# Substitutions in a minibinder against a Xanthomonadales Hpt domain

The starting design was a 69-residue minibinder that lay with two helices against an Hpt domain-containing protein from Xanthomonadales. Binding was never measured; all structures and outcomes here came from computational prediction.

Target sequence: MNGVDSRLAELGARYQASLPIKRASVELAWQSLRAEASDPVRLESLQRVVHRIAGSAASYGYEEIGALASQVDEGLEALRHLDVARRNVASIDATLSALAPLFERLIDALARGCGPSPPIKRTH

Starting binder: SDDYDGFESAEDLRIIFMRHLEEFRRSGSEAMRERILRIYRNQLKRARSPEYRAIIRRFIRELEREPPQ

Predicted starting complex, target first:
């Protein structure tokens, strides 16, 4: 295995090992935002974590994680752009509640932590 | 930082791109090219750093220009 192949294997292994940490970070930042839904710092912190997952996961072979993170990232971006008349606690809470199933799916996908899997044996 | 949207360095990006390029070269299929291009186009759509955007645009151009087989 040459030096480039070794570095690729190291990158893949490190990314796979980081998935439990990413799950914990998403979960913690999500819970933090739900506790204070109108806090722009907490929203920004959560979106930062999700945005980094959305930007990287598919390249490392985690397409489901990447797709879910992208949908969550888009939902958080929409929340940031709520107009001033709609930036009240009730509207923000409703938006976060609508995003909760996507967050649960993302957290579940991160928990499964599947890196590049062995070939799946399926009949065609 | 957030400069590379979850990648630690430009070197890491290049290493991963070289793997994708090799995957296309081995397959020779237009379907493989399009799957890989989708990854990088999605990254470009989300990228905010001019430096990062420039890197991703270069990868897209290189993959688009790579001859089949």
């Amino acid at each position: 295995m040459n030096g480039v192949d070794s570095r690729l294997a190291e990158l893949g292994a490190r990314y796979q090992a980081s998935l439990p940490i990413k799950r914990a970070s998403v979960e913690l930042a999500w819970q933090s935002l739900r506790a204070e839904a109108s806090d722009p710092v907490r929203l920004e912190s959560l979106q930062r974590v999700v945005h980094r997952i959305a930007g990287s996961a598919a390249s490392y072979g985690y397409e489901e994680i990447g797709a879910l993170a992208s949908q969550v990232d888009e939902g958080l971006e929409a929340l940031r752009h709520l107009d001033v008349a709609r930036r009240n606690v009730a509207s923000i809470d409703a938006t976060l509640s609508a995003l909760a199933p996507l967050f649960e799916r993302l957290i579940d996908a991160l928990a499964r932590g599947c890196g590049p899997s062995p070939p799946i044996k399926r009949t065609h | 930082s957030d400069d590379y949207d979850g990648f630690e360095s430009a070197e890491d990006l290049r290493i991963i791109f070289m793997r994708h390029l090799e995957e296309f070269r081995r397959s020779g299929s237009e379907a493989m090219r399009e799957r890989i291009l989708r990854i990088y186009r999605n990254q470009l759509k989300r990228a905010r750093s001019p430096e990062y955007r420039a890197i991703i645009r270069r990868f897209i151009r290189e993959l688009e220009r790579e001859p089949p087989q």

On the binder's first helix, I15 and I16 covered a largely hydrophobic patch formed by target L8, L11 and Y60, while R19 hydrogen-bonded to the backbone of target S59. On the second helix, Q43 met target G55 and S59, and R46 reached target H51, S70 and D73. Each mutant was built from, and compared with, the best design so far, called the incumbent. Substitutions always refer to the binder.

## I39E

I39, on the second helix, only grazed target A58 and S59. Glutamate here was predicted to weaken affinity. E39 merely brushed target T123, and binder R19 and Q43 lost their hydrogen bonds to the target backbone. A charge beside this uncharged patch probably unsettled its neighbours.

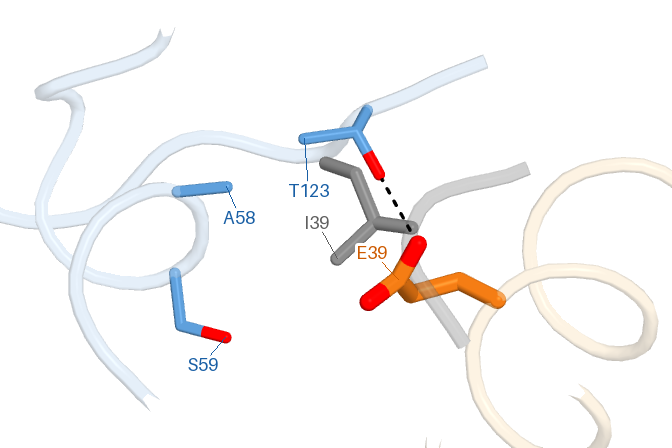
I39E near target A58, S59 and T123, with the old side chain gray, the new one orange and target residues blue. In every panel, a dashed line is a polar contact in that particular model; some don't hold up in repeat predictions, and the text doesn't count them.

## I16N

I16 rested against target S59 and Y60. The modelled interaction suffered with asparagine in its place. N16 hydrogen-bonded to the backbone of target S59 but left Y60, and binder F7 and Q43 lost contact with S59. The new bond apparently could not repay the lost hydrophobic packing.

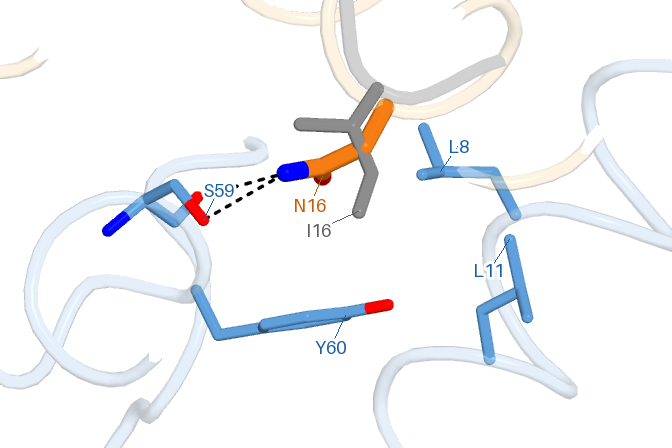
I16N with target L8, L11, S59 and Y60.

## R19L

R19 lay along target L8 and bonded to the backbone of target S59. Swapping in leucine gave a weaker predicted binder. L19 touched target L8 and I120 but could not make the hydrogen bond. Although binder H20 picked one up, arginine's long stem and polar tip seemed the better combination.

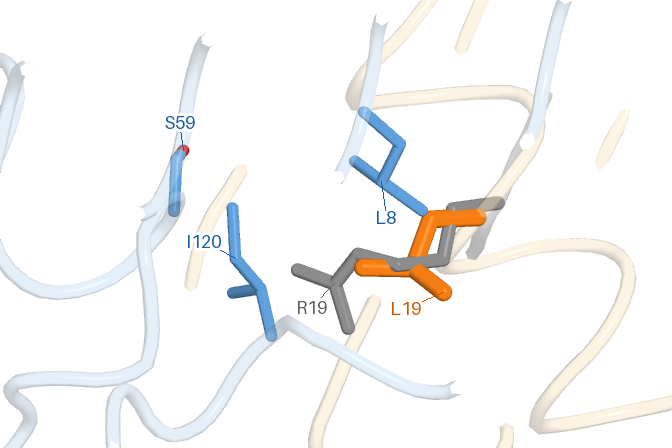
R19L with target L8, S59 and I120.

## E8V + I15T

E8, in the opening loop, formed a salt bridge with target R14, and I15 contacted target R7, L8 and L11. Predicted affinity fell with the pair. The binder shifted: V8 only skimmed target Y60, T15 kept just L8, and binder F7 lost its seat. The missing charge, the smaller hydrophobic surface or both could have been responsible.

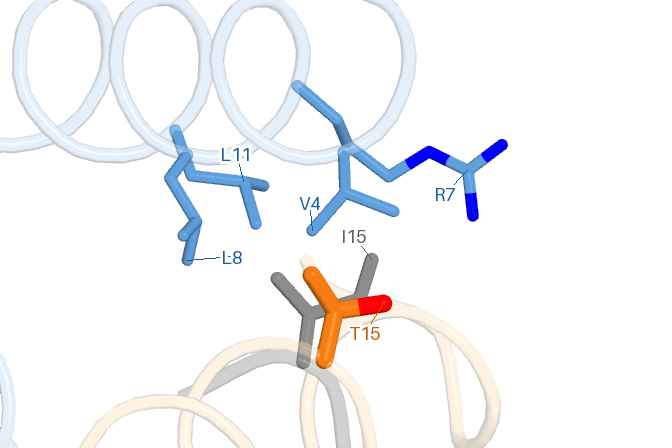
I15T with target V4, R7, L8 and L11.

## D12S

D12, on the first helix, leaned on target L11. The computed interaction was poorer for the serine mutant. S12 still touched L11, but binder R19 lost its bond to target S59. Removing an acid near target R7 and R14 may have cost electrostatic attraction.

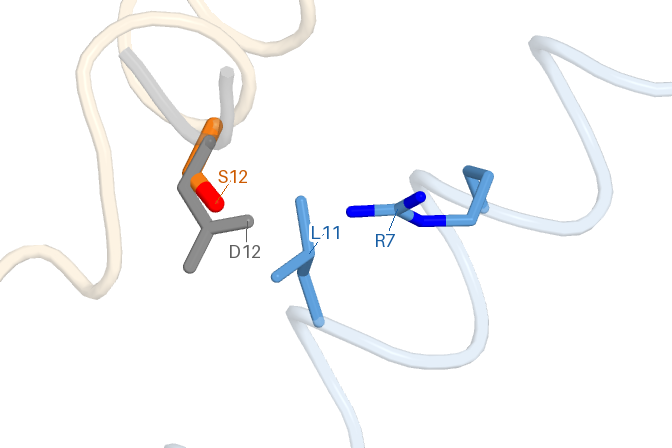
D12S with target R7 and L11.

## D5E + R46K

D5, in the opening loop, hydrogen-bonded to target H51. R46 touched H51 too, bonded to target S70 and paired with target D73. These substitutions left a binder expected to hold less tightly. E5 preserved its bond, whereas K46 retained only the H51 contact. Lysine probably could not replace arginine's broad, branched tip, though it was not tested alone.

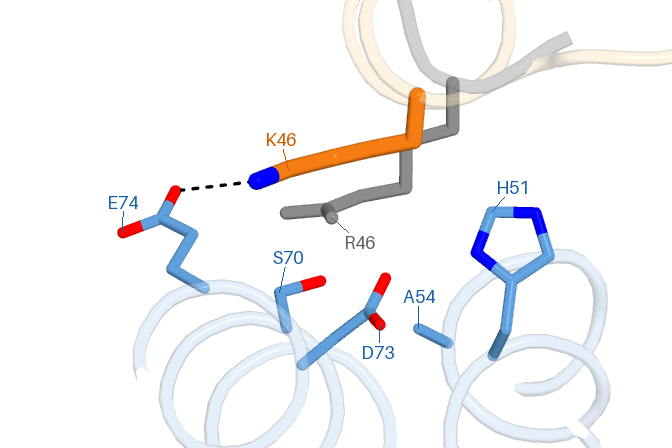
R46K with target H51, A54, S70, D73 and E74.

## Q43L

Q43 hydrogen-bonded to target S59 and the backbone of target G55. Leucine sharply reduced predicted affinity. L43 sat against G55 without either bond, and binder R19 lost its hold on S59. A bulky, branched group may have fitted badly against this small-residue stretch of the target helix.

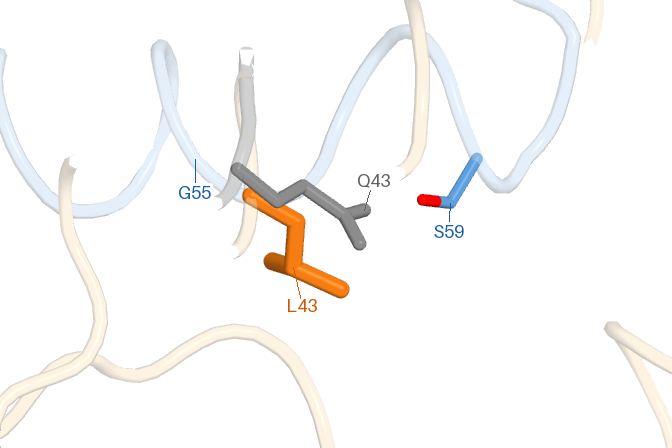
Q43L with target G55 and S59.

## F17L

F17, on the first helix, had no lasting contact with the target. The modelled interaction benefited from leucine, and this mutant became the incumbent. L17 made no steady contact either, but binder Y40 now bonded to target S59 and Q43 settled against target G55. The effect was presumably indirect, perhaps through the packing of the binder's own helices.

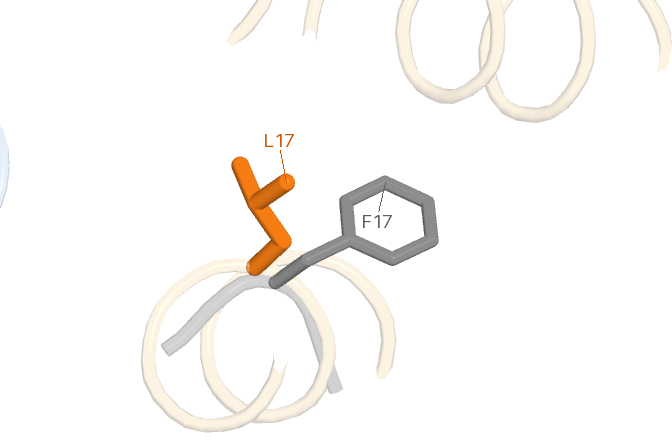
F17L, with no target residue close enough to draw.

## D5S + D12E + H20N

In the incumbent, D5 bonded to target H51, D12 touched target L11 and paired with target R7, and H20 rested on target S59. Swapping in all three made a stronger predicted binder, which was carried forward.

S5 barely reached the target. E12 kept L11 and hydrogen-bonded to target Y60, while N20 bonded to the backbone of S59. Binder I16 gained target L11 and K45 paired with target E74, although Y40 left S59. Better-placed polar groups plausibly helped, but no single substitution could be credited.

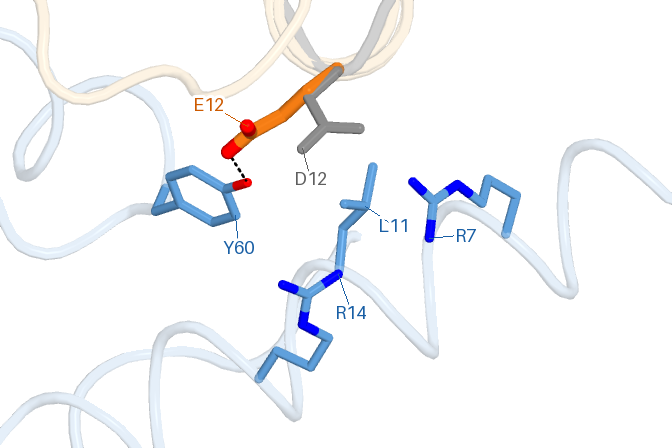
D12E with target R7, L11, R14 and Y60.

## E12V + L17H + R19L

E12 contacted target L11 and Y60, L17 just grazed target S59, and R19 held target L8 and the S59 backbone. Predicted affinity dropped steeply, and the mutant could not be placed reliably. R19L had already been unfavorable alone; removing the acid at 12 and putting a polar ring at 17 may have compounded it.

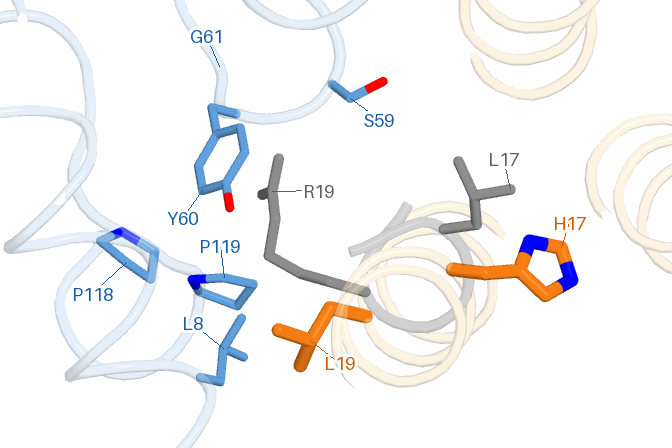
R19L and L17H near target L8, S59, Y60 and G61, with the mutant laid onto the earlier design's pose.

## E11K + I16Y + Q43I

E11 formed a salt bridge with target R7, I16 nestled among target L11, S59 and Y60, and Q43 bonded to S59. The computed interaction suffered severely, with no dependable binding arrangement. Charge repulsion at 11 and crowding at 16 or 43 were all plausible, but could not be separated.

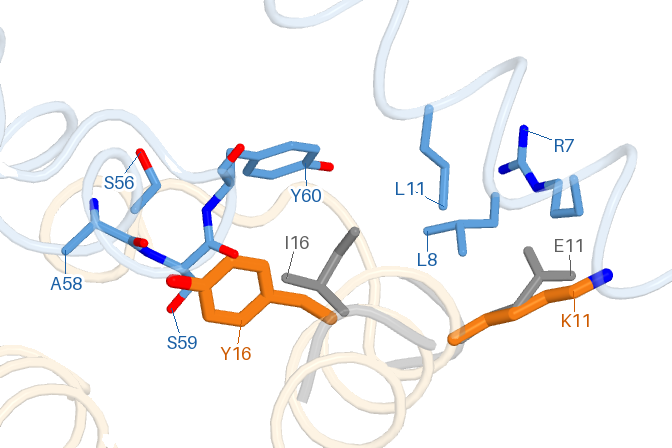
I16Y and E11K near target R7, L11, S59 and Y60, with the mutant laid onto the earlier design's pose.

## I16Y + Q43H

Here E11 was kept, while I16 and Q43, both touching target S59, received rings. The result was a far weaker predicted binder, again without a trustworthy pose. Charge reversal was therefore not needed for such a loss. One or both rings were probably too large for their sites.

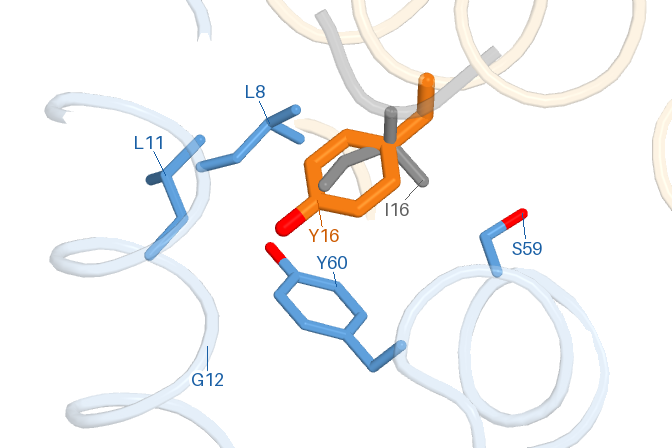
I16Y with target L8, L11, G12, S59 and Y60.

## Q43A + R48Y

Q43 still bonded to target S59, while binder R48, in the loop after the second helix, no longer had a steady partner. The pair improved predicted affinity and gave a new incumbent.

A43 only brushed target G55, and Y48 made no lasting contact. However, binder N42 gained a hydrogen bond to target S70, and R46 reached G55 and the S70 backbone. A small residue at 43 may have let the helix settle closer, though Y48 could also have contributed. The glutamine's bond was evidently dispensable in this setting.

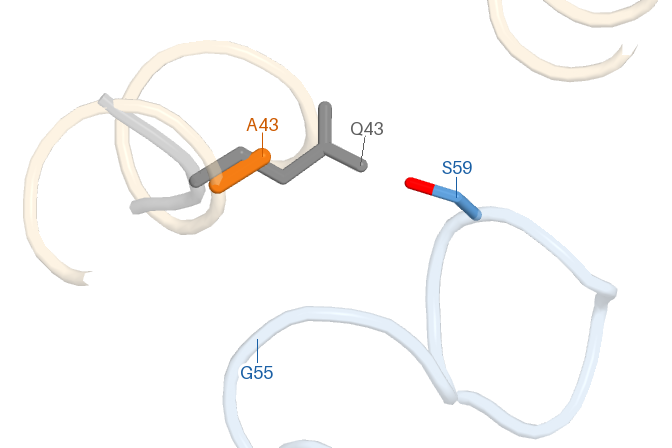
Q43A with target G55 and S59.

## N42H + R46Y

N42 bonded to target S70 and the backbone of target A54. R46 spanned target H51 to S70 and formed salt bridges with target D73 and E74. The modelled interaction worsened in this mutant. H42 bonded to the backbone of target A54 and G66, and Y46 kept much of the packing and bonded to S70 and D73. The salt bridges were gone, however, suggesting that this acidic patch preferred a positive charge.

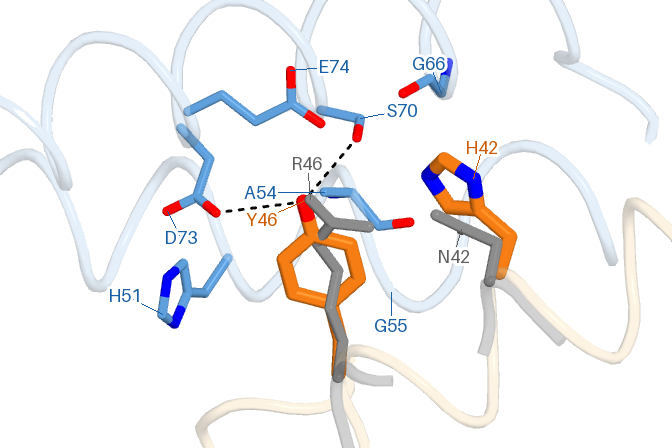
R46Y and N42H with target H51, A54, G66, S70, D73 and E74.

## D3S

D3, near the binder's N-terminus, made only glancing contact with target R48. Swapping in serine left an about equally good predicted binder, so the incumbent stayed. The backbone of S3 bonded to target R52, but a bond from a probably flexible end seemed to add little.

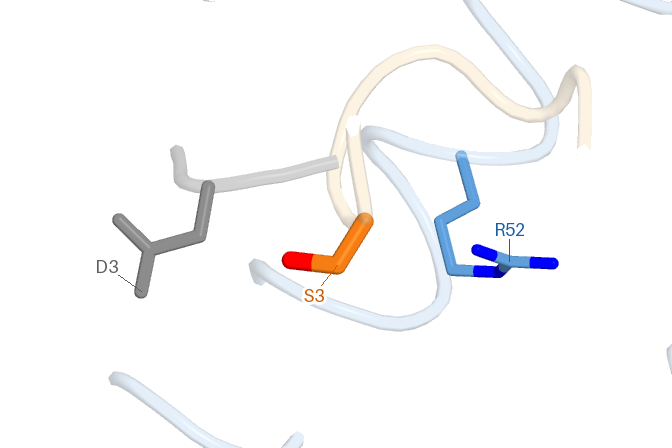
D3S near target R52, with the old binder laid onto the new pose.

## I15R + L17G + N20H

I15 covered target R7, L8 and L11, L17 skimmed target S59, and N20 bonded to the S59 backbone. Predicted affinity was greatly weakened. The binder took a different pose, with R15 and G17 lacking steady contacts and H20 lying against target A24, S25 and L28. Arginine probably suited neither the leucines nor target R7, and glycine may have loosened the helix.

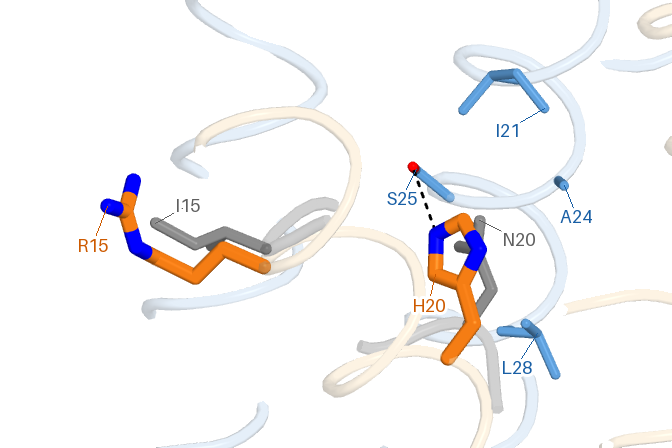
N20H and I15R with target I21, A24, S25 and L28, the old binder laid onto the new pose.

## E12N + I16L + K45L

E12 contacted target L11 and Y60 and by now also paired with target R14. I16 touched target L11, S59 and Y60, and K45 paired with target E74. The computed interaction suffered with these substitutions. N12 kept L11 and bonded to target R7, L16 retained only Y60, and L45 had no stable partner. Lost salt bridges and a poorer fit at 16 may both have mattered.

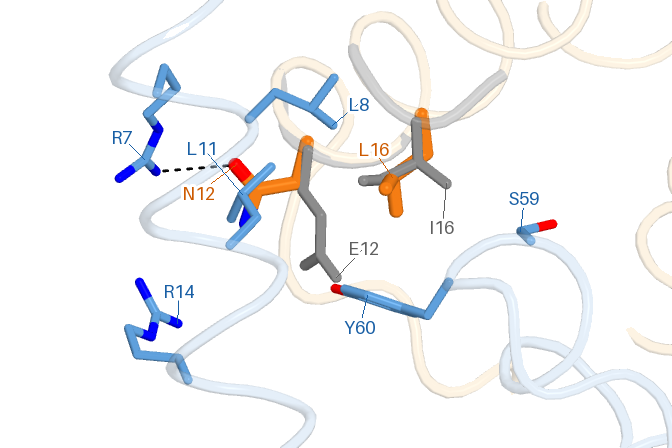
I16L and E12N with target R7, L11, R14, S59 and Y60.

## E11R + E12P + I16M

E11 and E12 paired with target R7 and R14 respectively, beside the contacts of I16 with target L11, S59 and Y60. Replacing all three produced a far weaker predicted binder with no reliable pose. Arginine facing arginine, proline in a helix and a more flexible residue at 16 were each possible causes.

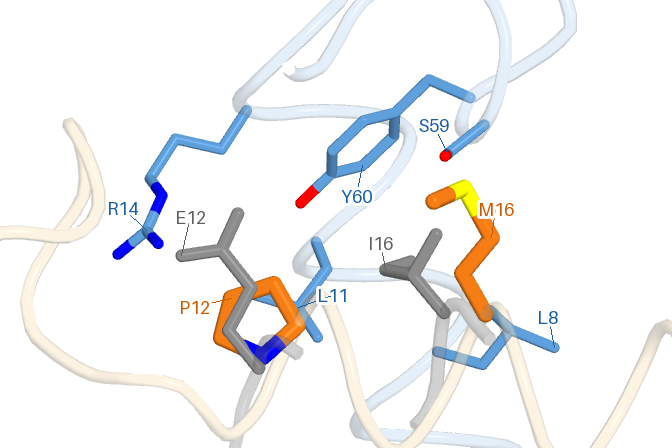
I16M and E12P near target L11, R14, S59 and Y60, with the mutant laid onto the earlier design's pose.

## What the target wants from a binder

The best design carried D5S + D12E + F17L + H20N + Q43A + R48Y. It was predicted to bind far better than the start, through a confidently modelled interface.

Final binder: SDDYSGFESAEELRIILMRNLEEFRRSGSEAMRERILRIYRNALKRAYSPEYRAIIRRFIRELEREPPQ

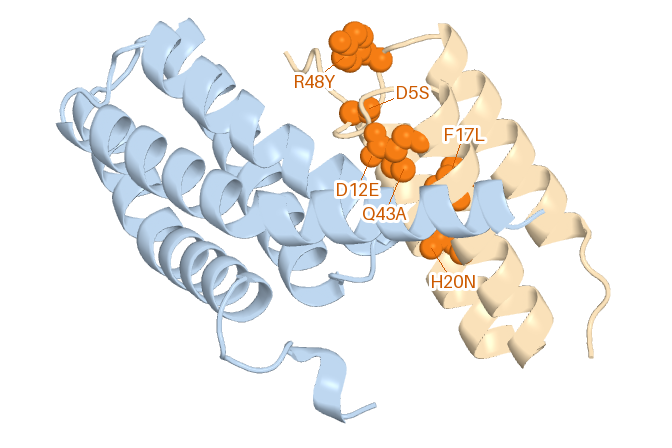
The final complex, with the target pale blue, the binder pale orange and side chains that differ from the start as orange spheres.

On the binder's first helix, the predictions favored isoleucines at 15 and 16 over target L8, L11 and Y60, flanked by glutamates at 11 and 12 facing target R7 and R14. R19 and N20 supplied hydrogen bonds to the backbone of target S59, and leucine was preferred to phenylalanine at 17, apparently indirectly. In the opening loop, F7 added aromatic packing against target S56 and Y60.

On the second helix, they favored isoleucine at 39 beside target A58 and S59, a small side chain at 43 opposite target G55, and N42 bonding to target A54 and S70. Positive residues answered the target's acids: R35 met E63, K45 met E74, and R46 bridged D73 and E74.

The predictions argued against polar or bulky replacements at 15 and 16, an acid at 39, branched hydrophobic groups or rings at 43, positive charge facing target R7, and the loss of arginine at 19 or 46. Several of these preferences rested on combined substitutions, making them less certain than those tested singly.